Dressing a nanobody for a tyrosine-rich, mixed-charge patch

The patch of target that this binder covers is a mixed one: aromatic tyrosine rings and greasy side chains lie among acidic and basic residues, spread over helix, strand and loop. The target is the Stage 0 sporulation protein A homolog from Clostridium, a relative of the regulator that switches on spore formation, and the chain shown may be only one domain of it. All the structures here are computed, and every change in binding is a structure prediction model's judgment of the variant's interface, not a measurement.

Target sequence: MDRVMLIGDLEVVHNSIVSVVFKEKINLVYVAKNSLEAISKVKEYYPDIIIYETSIDNCNLSETIKLFKKYNSRVRIILL

The binder is a nanobody, numbered sequentially along the chain shown. Starting parent sequence: DVQLVESGGGVVQPGGSLRLSCVASGYTSSLSLMGWYRQAPGKEREKVAHIFSDGYINYADSAKGRFTISRDESKNTVYLQMNSLRPEDTAAYYCRAEGGRGAGDYWGQGTLVTVSS

The two are predicted to dock like this:
């Protein structure tokens, strides 16, 4: 089962199209409140998928994605 | 709060084995990550192994092939089986636990492992 990290609010997942697409239980291994926290935790929690609510912070999205890919080039990132 | 108590440290000859235990107590249902770290004299603390509530396991390069982390959920206990021990494995070994939704980061007191003839 894919390991999922969420950057954002857990309620966003419950109410979003992502929840409809993943009708089954999501293996949610970490919930980060912003991209900086997520970057610090990605090497400890080893997510396969990052669901990123982009409105939650004002970080440079391209640079943030590069940092996630640097740690795991195969990570799949879903932007909300 | 969560409390972590390590045991199983001691003195062993090179090539020997030890099994460390970490018993978690308190509000443990929120924990996502448990694991072992070590700190040798004069060195920085380093990861040895992580085990997650979903069964995912990750080892540091220095531990691969020699150490095995496991969990007994009925006893809230995490183990580190250490085989083929070397003098450079001498360190204080610390148990760590963390909640996966930003809750709590907990550390034990440590248990000393000495590998020496």
């Amino acid at each position: 089962m894919d390991r999922v990290m969420l950057i954002g609010d857990l309620e966003v997942v419950h109410n979003s199209i992502v929840s409809v697409v993943f009708k089954e239980k999501i293996n949610l291994v970490y919930v980060a409140k912003n991209s900086l926290e997520a970057i610090s935790k990605v090497k400890e929690y080893y997510p396969d998928i990052i669901i990123y609510e982009t409105s939650i912070d004002n970080c440079n999205l391209s640079e943030t994605i590069k940092l996630f890919k640097k740690y795991n080039s195969r990570v799949r990132i879903i932007l909300l | 709060d969560v409390q972590l108590v390590e045991s199983g440290g001691g003195v062993v000859q090179p090539g020997g084995s030890l099994r460390l235990s970490c018993v978690a107590s308190g509000y443990t249902s929120s924990l996502s990550l448990m694991g072992w770290y070590r700190q040798a004299p004069g060195k920085e603390r380093e990861k040895v192994a992580h085990i997650f509530s979903d069964g995912y396991i990750n080892y540091a390069d220095s531990a691969k092939g020699r150490f095995t982390i496991s969990r007994d959920e009925s006893k809230n206990t995490v183990y580190l089986q250490m085989n083929s021990l070397r003098p450079e494995d001498t360190a204080a070994y610390y148990c760590r636990a963390e909640g996966g939704r930003g809750a709590g980061d907990y550390w034990g007191q440590g248990t000393l492992v000495t590998v020496s003839s």

On the target, the helices offer L10, E37, K41, E44 and Y45, the strands offer R3, Y30 and V31, and the loops offer N27, L28, V29 and Y46. The starting nanobody has no pose we can trust, so its individual contacts are unknown. Until a parent has a reliable pose, I can tell you what a swap does to the side chain, but not what that side chain touches.

The first mutant is D54E+R96S+E98R+R101K. D54 sits in CDR2 and the other three in CDR3, all with unknown contacts. Two swaps keep their charge, R96S removes a positive charge, and E98R turns a negative one positive. Predicted binding is weaker, so the parent sequence stays. The new pose is no more reliable. Disturbed charge pairing is a possible reason, but four swaps together can't tell us which one matters.

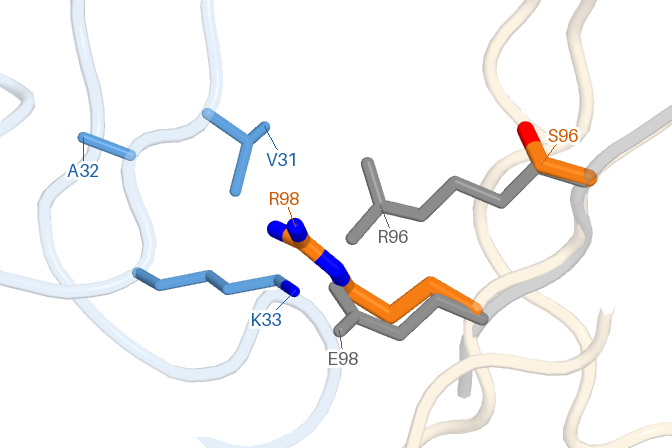
Close-up of E98R and R96S near target residues V31, A32 and K33, with the old side chains in gray, the new ones in orange, the target in blue, and the old binder laid onto the new pose. In every panel, a dashed line is a polar contact in that particular model; the description keeps to bonds found in a majority of the models.

Next comes S32A+A103G. S32, in CDR1, loses its hydroxyl, and A103, in CDR3, loses its methyl, so both side chains shrink. What either one touched in the parent is unclear. This mutant ranks lower, and neither swap is kept. With no dependable pose before or after, the contacts offer no explanation.

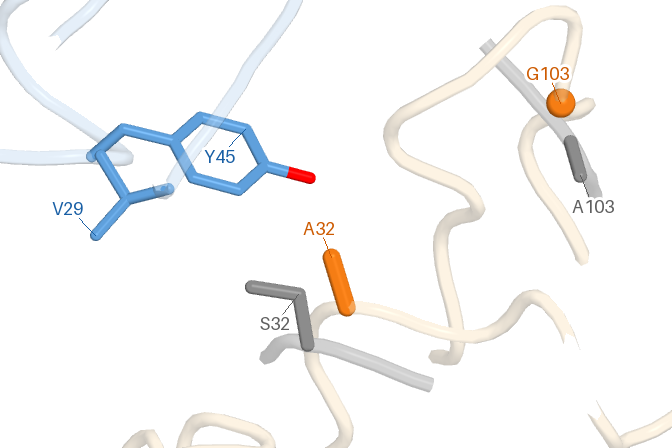
Close-up of S32A and A103G, with target residues V29 and Y45 drawn.

Now two CDR3 glycines receive side chains: G100N+G102L. One gains a polar amide, the other a greasy branch, and the parent's contacts here are again unresolved. Predicted binding is reduced, and the parent sequence keeps both glycines. The added bulk may be awkward at one position or both, but the model gives no firm contacts to settle it.

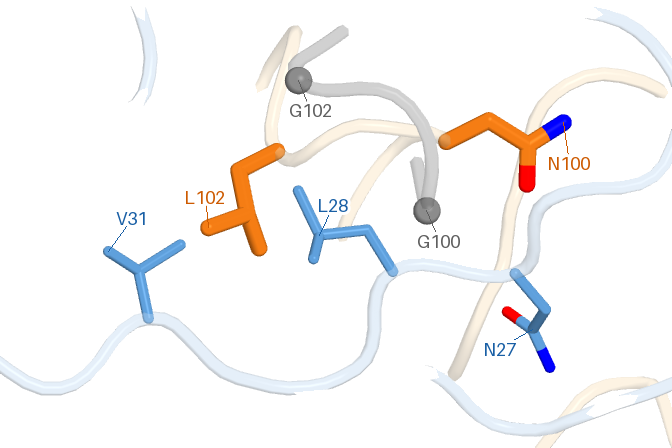
Close-up of G100N and G102L beside target residues N27, L28 and V31, with the old binder laid onto the new pose.

A single swap follows, E98D in CDR3. The negative charge stays, but the side chain is one carbon shorter. We can't say what E98 reached in the parent. The mutant is predicted to destabilize the complex, and E98 remains. Perhaps the shorter acid reaches less well, though without a reliable pose that is only a guess.

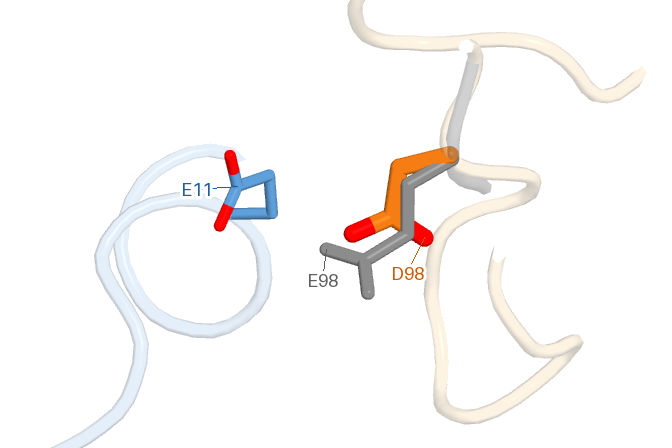
Close-up of E98D, with target residue E11 drawn and the old binder laid onto the new pose.

Y56I+R96Q pairs CDR2 with CDR3. Y56 trades an aromatic ring for a branched aliphatic chain, while R96 gives up its positive charge but stays polar. Neither has an assigned partner in the parent. The model ranks this pair below the parent sequence, which therefore carries on. The lost charge could be the problem, but so could the new isoleucine, and nothing here separates them.

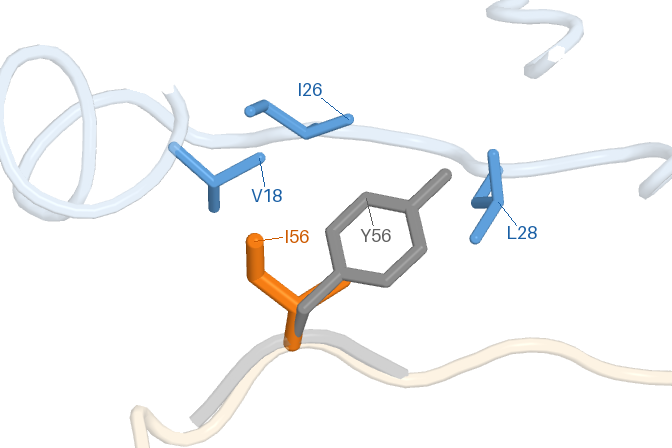
Close-up of Y56I near target residues V18, I26 and L28, with the old binder laid onto the new pose.

D54Y+N58F puts two aromatic rings into CDR2. D54 loses a negative charge and N58 loses a polar amide, and neither has a known contact beforehand. Here too predicted binding is weaker, and both original residues stay. The likely cost is lost polarity on a patch that carries charges of its own, though the pose is too uncertain to show it.

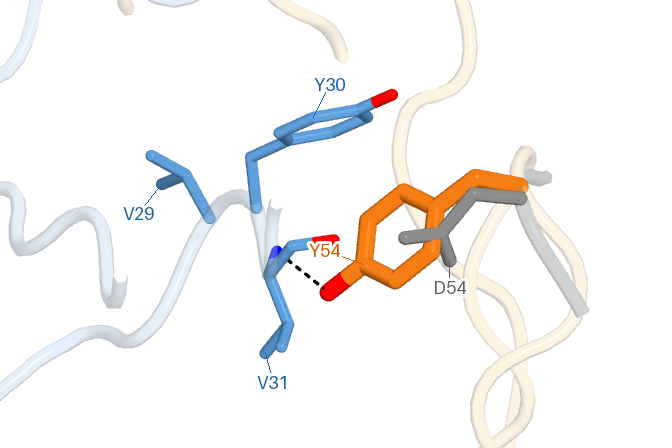
Close-up of D54Y, with target residues V29, Y30 and V31 drawn and the old binder laid onto the new pose.

F52Q+Y56W stays in CDR2. F52 becomes polar and loses its ring, while Y56 takes on a larger one. The parent's contacts at both positions are undefined. The mutant ranks lower, and the parent sequence is unchanged. Polar glutamine may be a poor stand-in for phenylalanine, or the bulky tryptophan may not fit; the two effects can't be split.

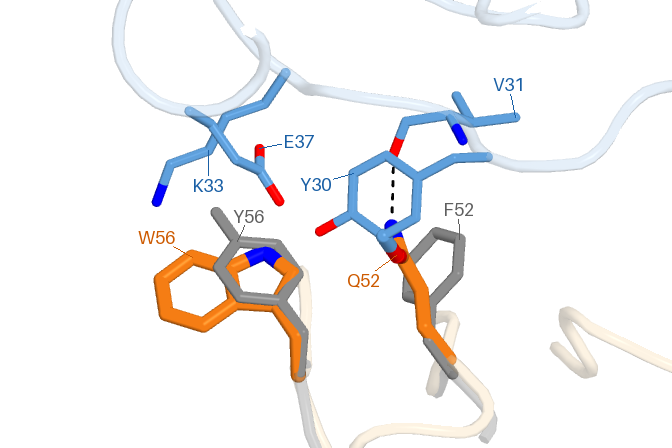
Close-up of F52Q and Y56W near target residues Y30, V31, K33 and E37, with the old binder laid onto the new pose.

Y56 is then tested alone, as Y56T. The large ring gives way to a small, partly polar side chain, again from a position whose contacts are unknown. Predicted binding is reduced, so Y56 stays. Threonine offers much less nonpolar surface, which is a reasonable suspect, but no reliable contact backs it up.

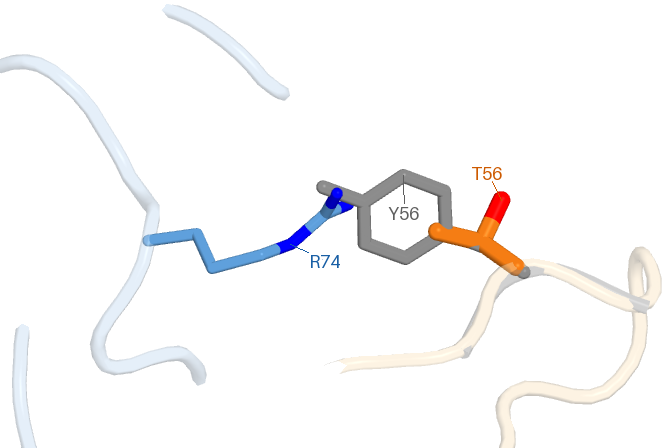
Close-up of Y56T, with target residue R74 drawn and the old binder laid onto the new pose.

S32Q+L33F enlarges two neighbors in CDR1. Serine becomes a longer amide and leucine becomes an aromatic ring, with no parent contacts to guide us. The result is weaker predicted binding, and both swaps are dropped. Extra bulk in this stretch may be hard to place, though the pose remains too vague to confirm that.

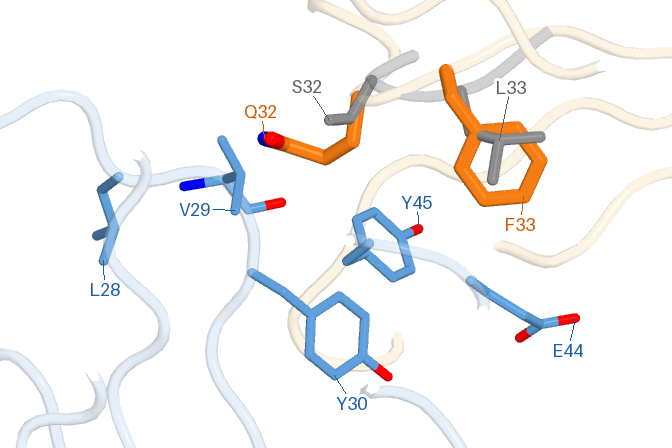
Close-up of S32Q and L33F, with target residues L28, V29, Y30, E44 and Y45 drawn.

The next mutant is Y56L+G100L, placing a leucine in CDR2 and another in CDR3. The first replaces a ring, the second fills a glycine position, and what the parent did at either is still unknown. This time predicted binding is stronger, and both swaps enter the parent sequence. The pose is now clear enough to read. L56 lies against target residues R3 and Y46. L100 nestles among L28, V29, Y30 and V31, and its backbone hydrogen-bonds with the backbone of V31. Greasy side chains meeting a largely nonpolar strip probably help, although the pair shares the credit.

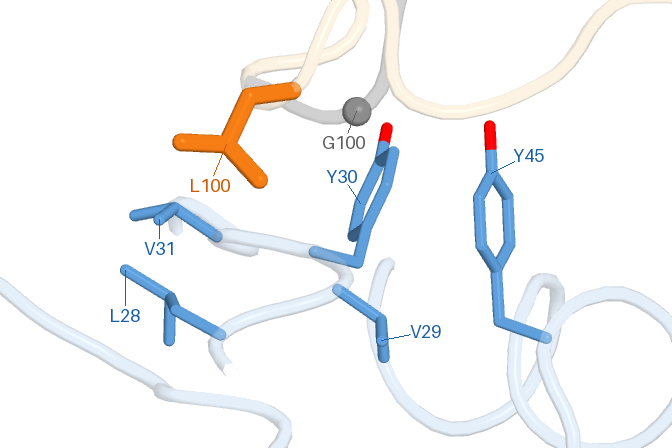
Close-up of G100L among target residues L28, V29, Y30, V31 and Y45.

With contacts now visible, take S32A+L33M+F52H+G99Y. In the parent, S32 hydrogen-bonds to the backbone of V29, L33 rests on E44 and Y45, F52 covers E44, Y45 and Y46, and G99 in CDR3 only grazes Y30 and Y45. The four-part mutant ranks higher and becomes the parent sequence. A32 and M33 now both sit against Y45. H52 also touches Y45, and its side chain hydrogen-bonds to the backbone of E44. Y99 makes only slight contact with Y30, while the unchanged E98 now rests on Y30. A polar ring at 52 that can both stack and hydrogen-bond is a plausible contributor, but the gain belongs to the group.

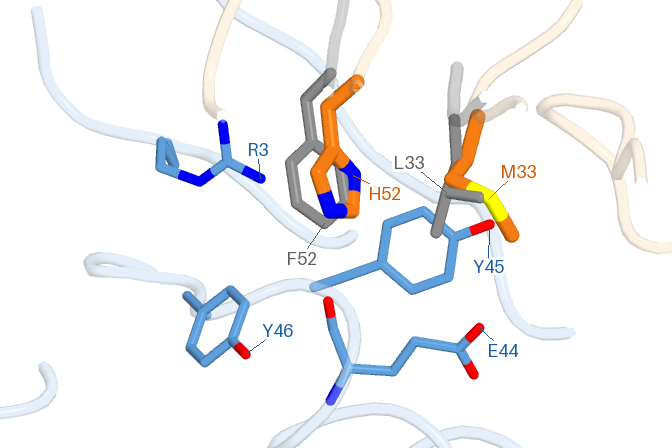
Close-up of F52H and L33M beside target residues R3, E44, Y45 and Y46.

A103G returns, this time alone. A103 has no steady contact with the target in the current parent, and the swap removes only a methyl group. Predicted binding is improved, and G103 is carried forward. It lightly touches Y30 and E37, and E98 gains a hydrogen bond to Y30. The smaller residue may let the loop sit closer. The same swap came with S32A in a lower-ranked mutant of the original parent, so the background seems to matter.

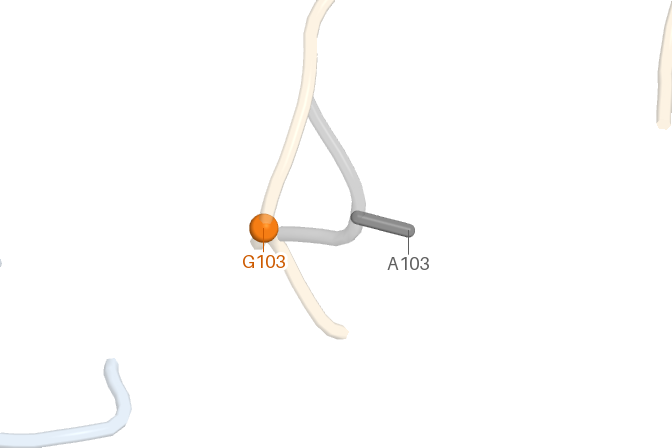
Close-up of A103G, where no target residue lies near enough to be drawn.

Next door, G104K adds a long, positively charged side chain where glycine has no steady target contact. Predicted binding is essentially unchanged, so the parent sequence keeps G104. K104 finds no steady partner either, which fits the flat result. The backbone of G103 does pick up a hydrogen bond to Y30, with no clear benefit.

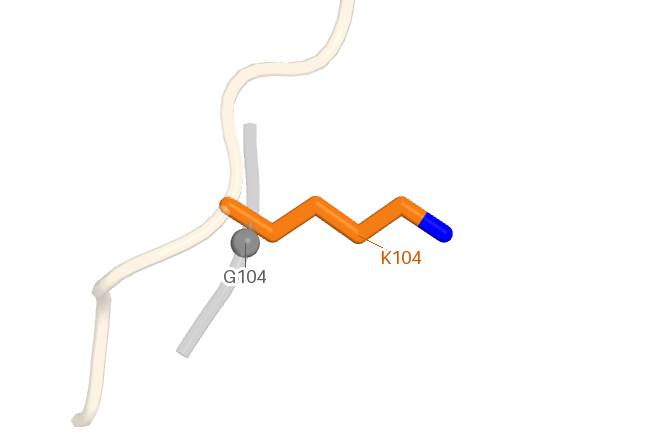
Close-up of G104K, where no target residue lies near enough to be drawn.

Now D54E by itself. In this parent, D54 forms a salt bridge with R3 of the target, hydrogen-bonds to N27 and rests against it. Glutamate keeps the charge and adds one carbon. Predicted binding is much weaker, and the reliable pose disappears with it. D54 stays. Since the charge is the same, the extra length is the likely culprit, although the mutant leaves no dependable contacts to inspect.

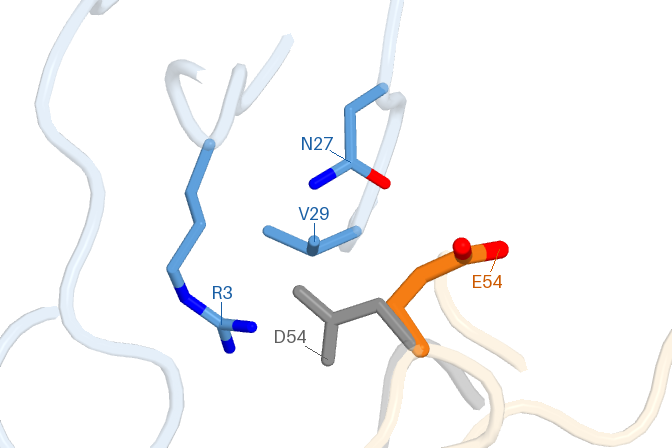
Close-up of D54E with target residues R3, N27 and V29, the variant laid onto the earlier design's pose.

D105S changes the far end of CDR3. D105 only brushes K41 of the target, and serine is smaller and uncharged. The mutant is predicted to stabilize the complex, and S105 joins the parent sequence. Yet S105 has no steady target contact, E98 loses both its hydrogen bond to Y30 and its packing there, and R101 no longer lies against V31. The listed contacts don't explain this gain.

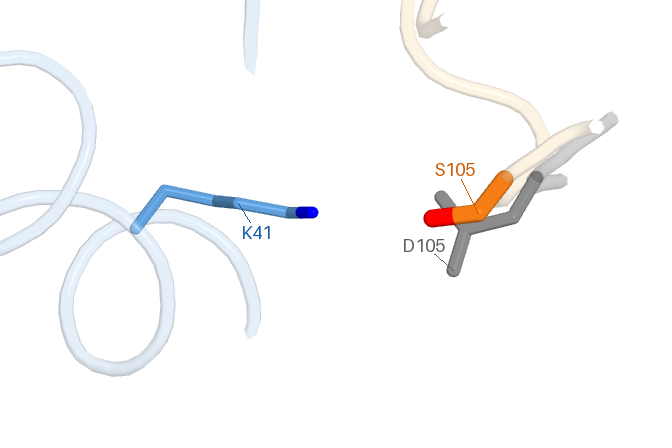
Close-up of D105S, with target residue K41 drawn.

H52Y+E98Y installs two tyrosines. In the parent, H52 hydrogen-bonds to the backbone of E44 and sits on Y45. E98 forms a salt bridge with K41 and hydrogen-bonds to Y45, despite lying close to the like-charged E44. Predicted binding falls sharply, so H52 and E98 remain. The binder adopts a different pose: Y52 moves to L28, V29 and Y30 and hydrogen-bonds to the backbone of V31, while Y98 lands on L10, H14 and L28, with a hydrogen bond to H14. Losing the acid that pairs with K41 is a likely cost, but the two swaps came together.

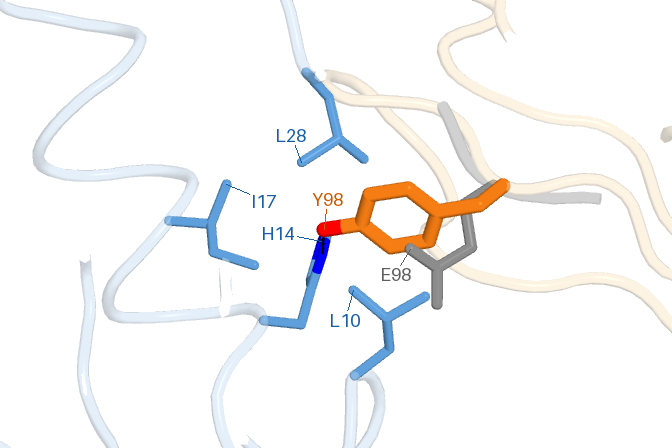
Close-up of E98Y near target residues L10, H14, I17 and L28, with the old binder laid onto the new pose.

A32L+H50F+D54E+R101S spans all three loops. A32 sits on Y45, H50 in CDR2 on E44, and R101 in CDR3 on L10, while D54 holds its salt bridge with R3 and its contacts with N27. This mutant ranks far lower, its pose is no longer reliable, and none of the four swaps is adopted. D54E alone did similar damage in an earlier parent, so it may account for much of the loss; the other three can't be judged separately.

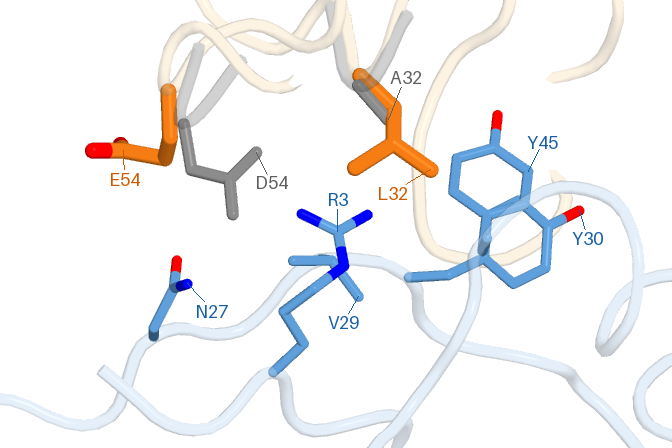
Close-up of D54E and A32L with target residues R3, N27, V29, Y30 and Y45, the variant laid onto the earlier design's pose.

L100S+G102S makes CDR3 more polar. L100 fills the strip formed by L28, V29, Y30 and V31 and shares a backbone hydrogen bond with V31, while G102 only skims Y30, V31 and E37. The mutant is predicted to destabilize the complex strongly, and the parent sequence stands. S100 keeps the backbone bond but loses the greasy contacts. S102 gains a backbone hydrogen bond with V31, a hydrogen bond to E37 and contact with K33. E98 now touches Y45, while D54 loses its packing on N27 and R101 its contact with L10. Losing leucine's nonpolar surface is the likeliest reason, though G102S may contribute.

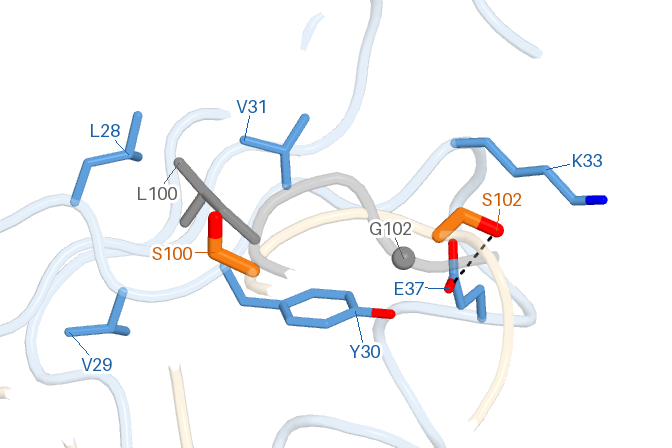
Close-up of L100S and G102S among target residues L28, V29, Y30, V31, K33 and E37.

The best design overall is therefore the parent carrying S32A, L33M, F52H, Y56L, G99Y, G100L, A103G and D105S. It ranks far above the starting nanobody, with a confident predicted interface. Final sequence: DVQLVESGGGVVQPGGSLRLSCVASGYTSSLAMMGWYRQAPGKEREKVAHIHSDGLINYADSAKGRFTISRDESKNTVYLQMNSLRPEDTAAYYCRAEYLRGGGSYWGQGTLVTVSS

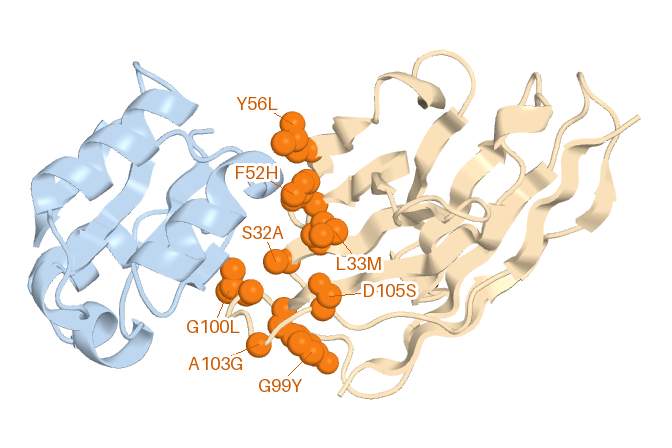
The whole final complex, with the target in pale blue, the binder in pale orange, and the side chains that differ from the start as orange spheres.

So what does this target want from a binder? The predictions favor a greasy side chain at binder position 100, facing L28 through V31. Leucine came in with a gain, and serine, alongside G102S, with a large loss. They favor aspartate at 54, facing R3 and N27: glutamate alone is costly in the refined design, and no other swap there ranked higher. They also favor glutamate at 98, near K41 and Y45. Aspartate alone ranked lower in the original parent, and arginine and tyrosine did so in combinations.

Around Y45, the favored set is small alanine at 32, methionine at 33 and histidine at 52, though these arrived together and their separate shares are unknown. Larger residues at 32 appeared only in lower-ranked mutants. Leucine suits position 56, beside R3 and Y46, but its gain is shared with L100; threonine alone ranked lower. R96, modelled in a salt bridge with E44, is best left as arginine for now, since both replacements came in weaker combinations.

At the end of CDR3, the predictions favor glycine at 103 and serine at 105, while lysine at 104 adds nothing clear. What to avoid, then, is lengthening the acid at 54, removing the acid at 98, or putting a small polar residue where L100 meets its nonpolar strip. Whether the nanobody really binds remains for experiment to decide.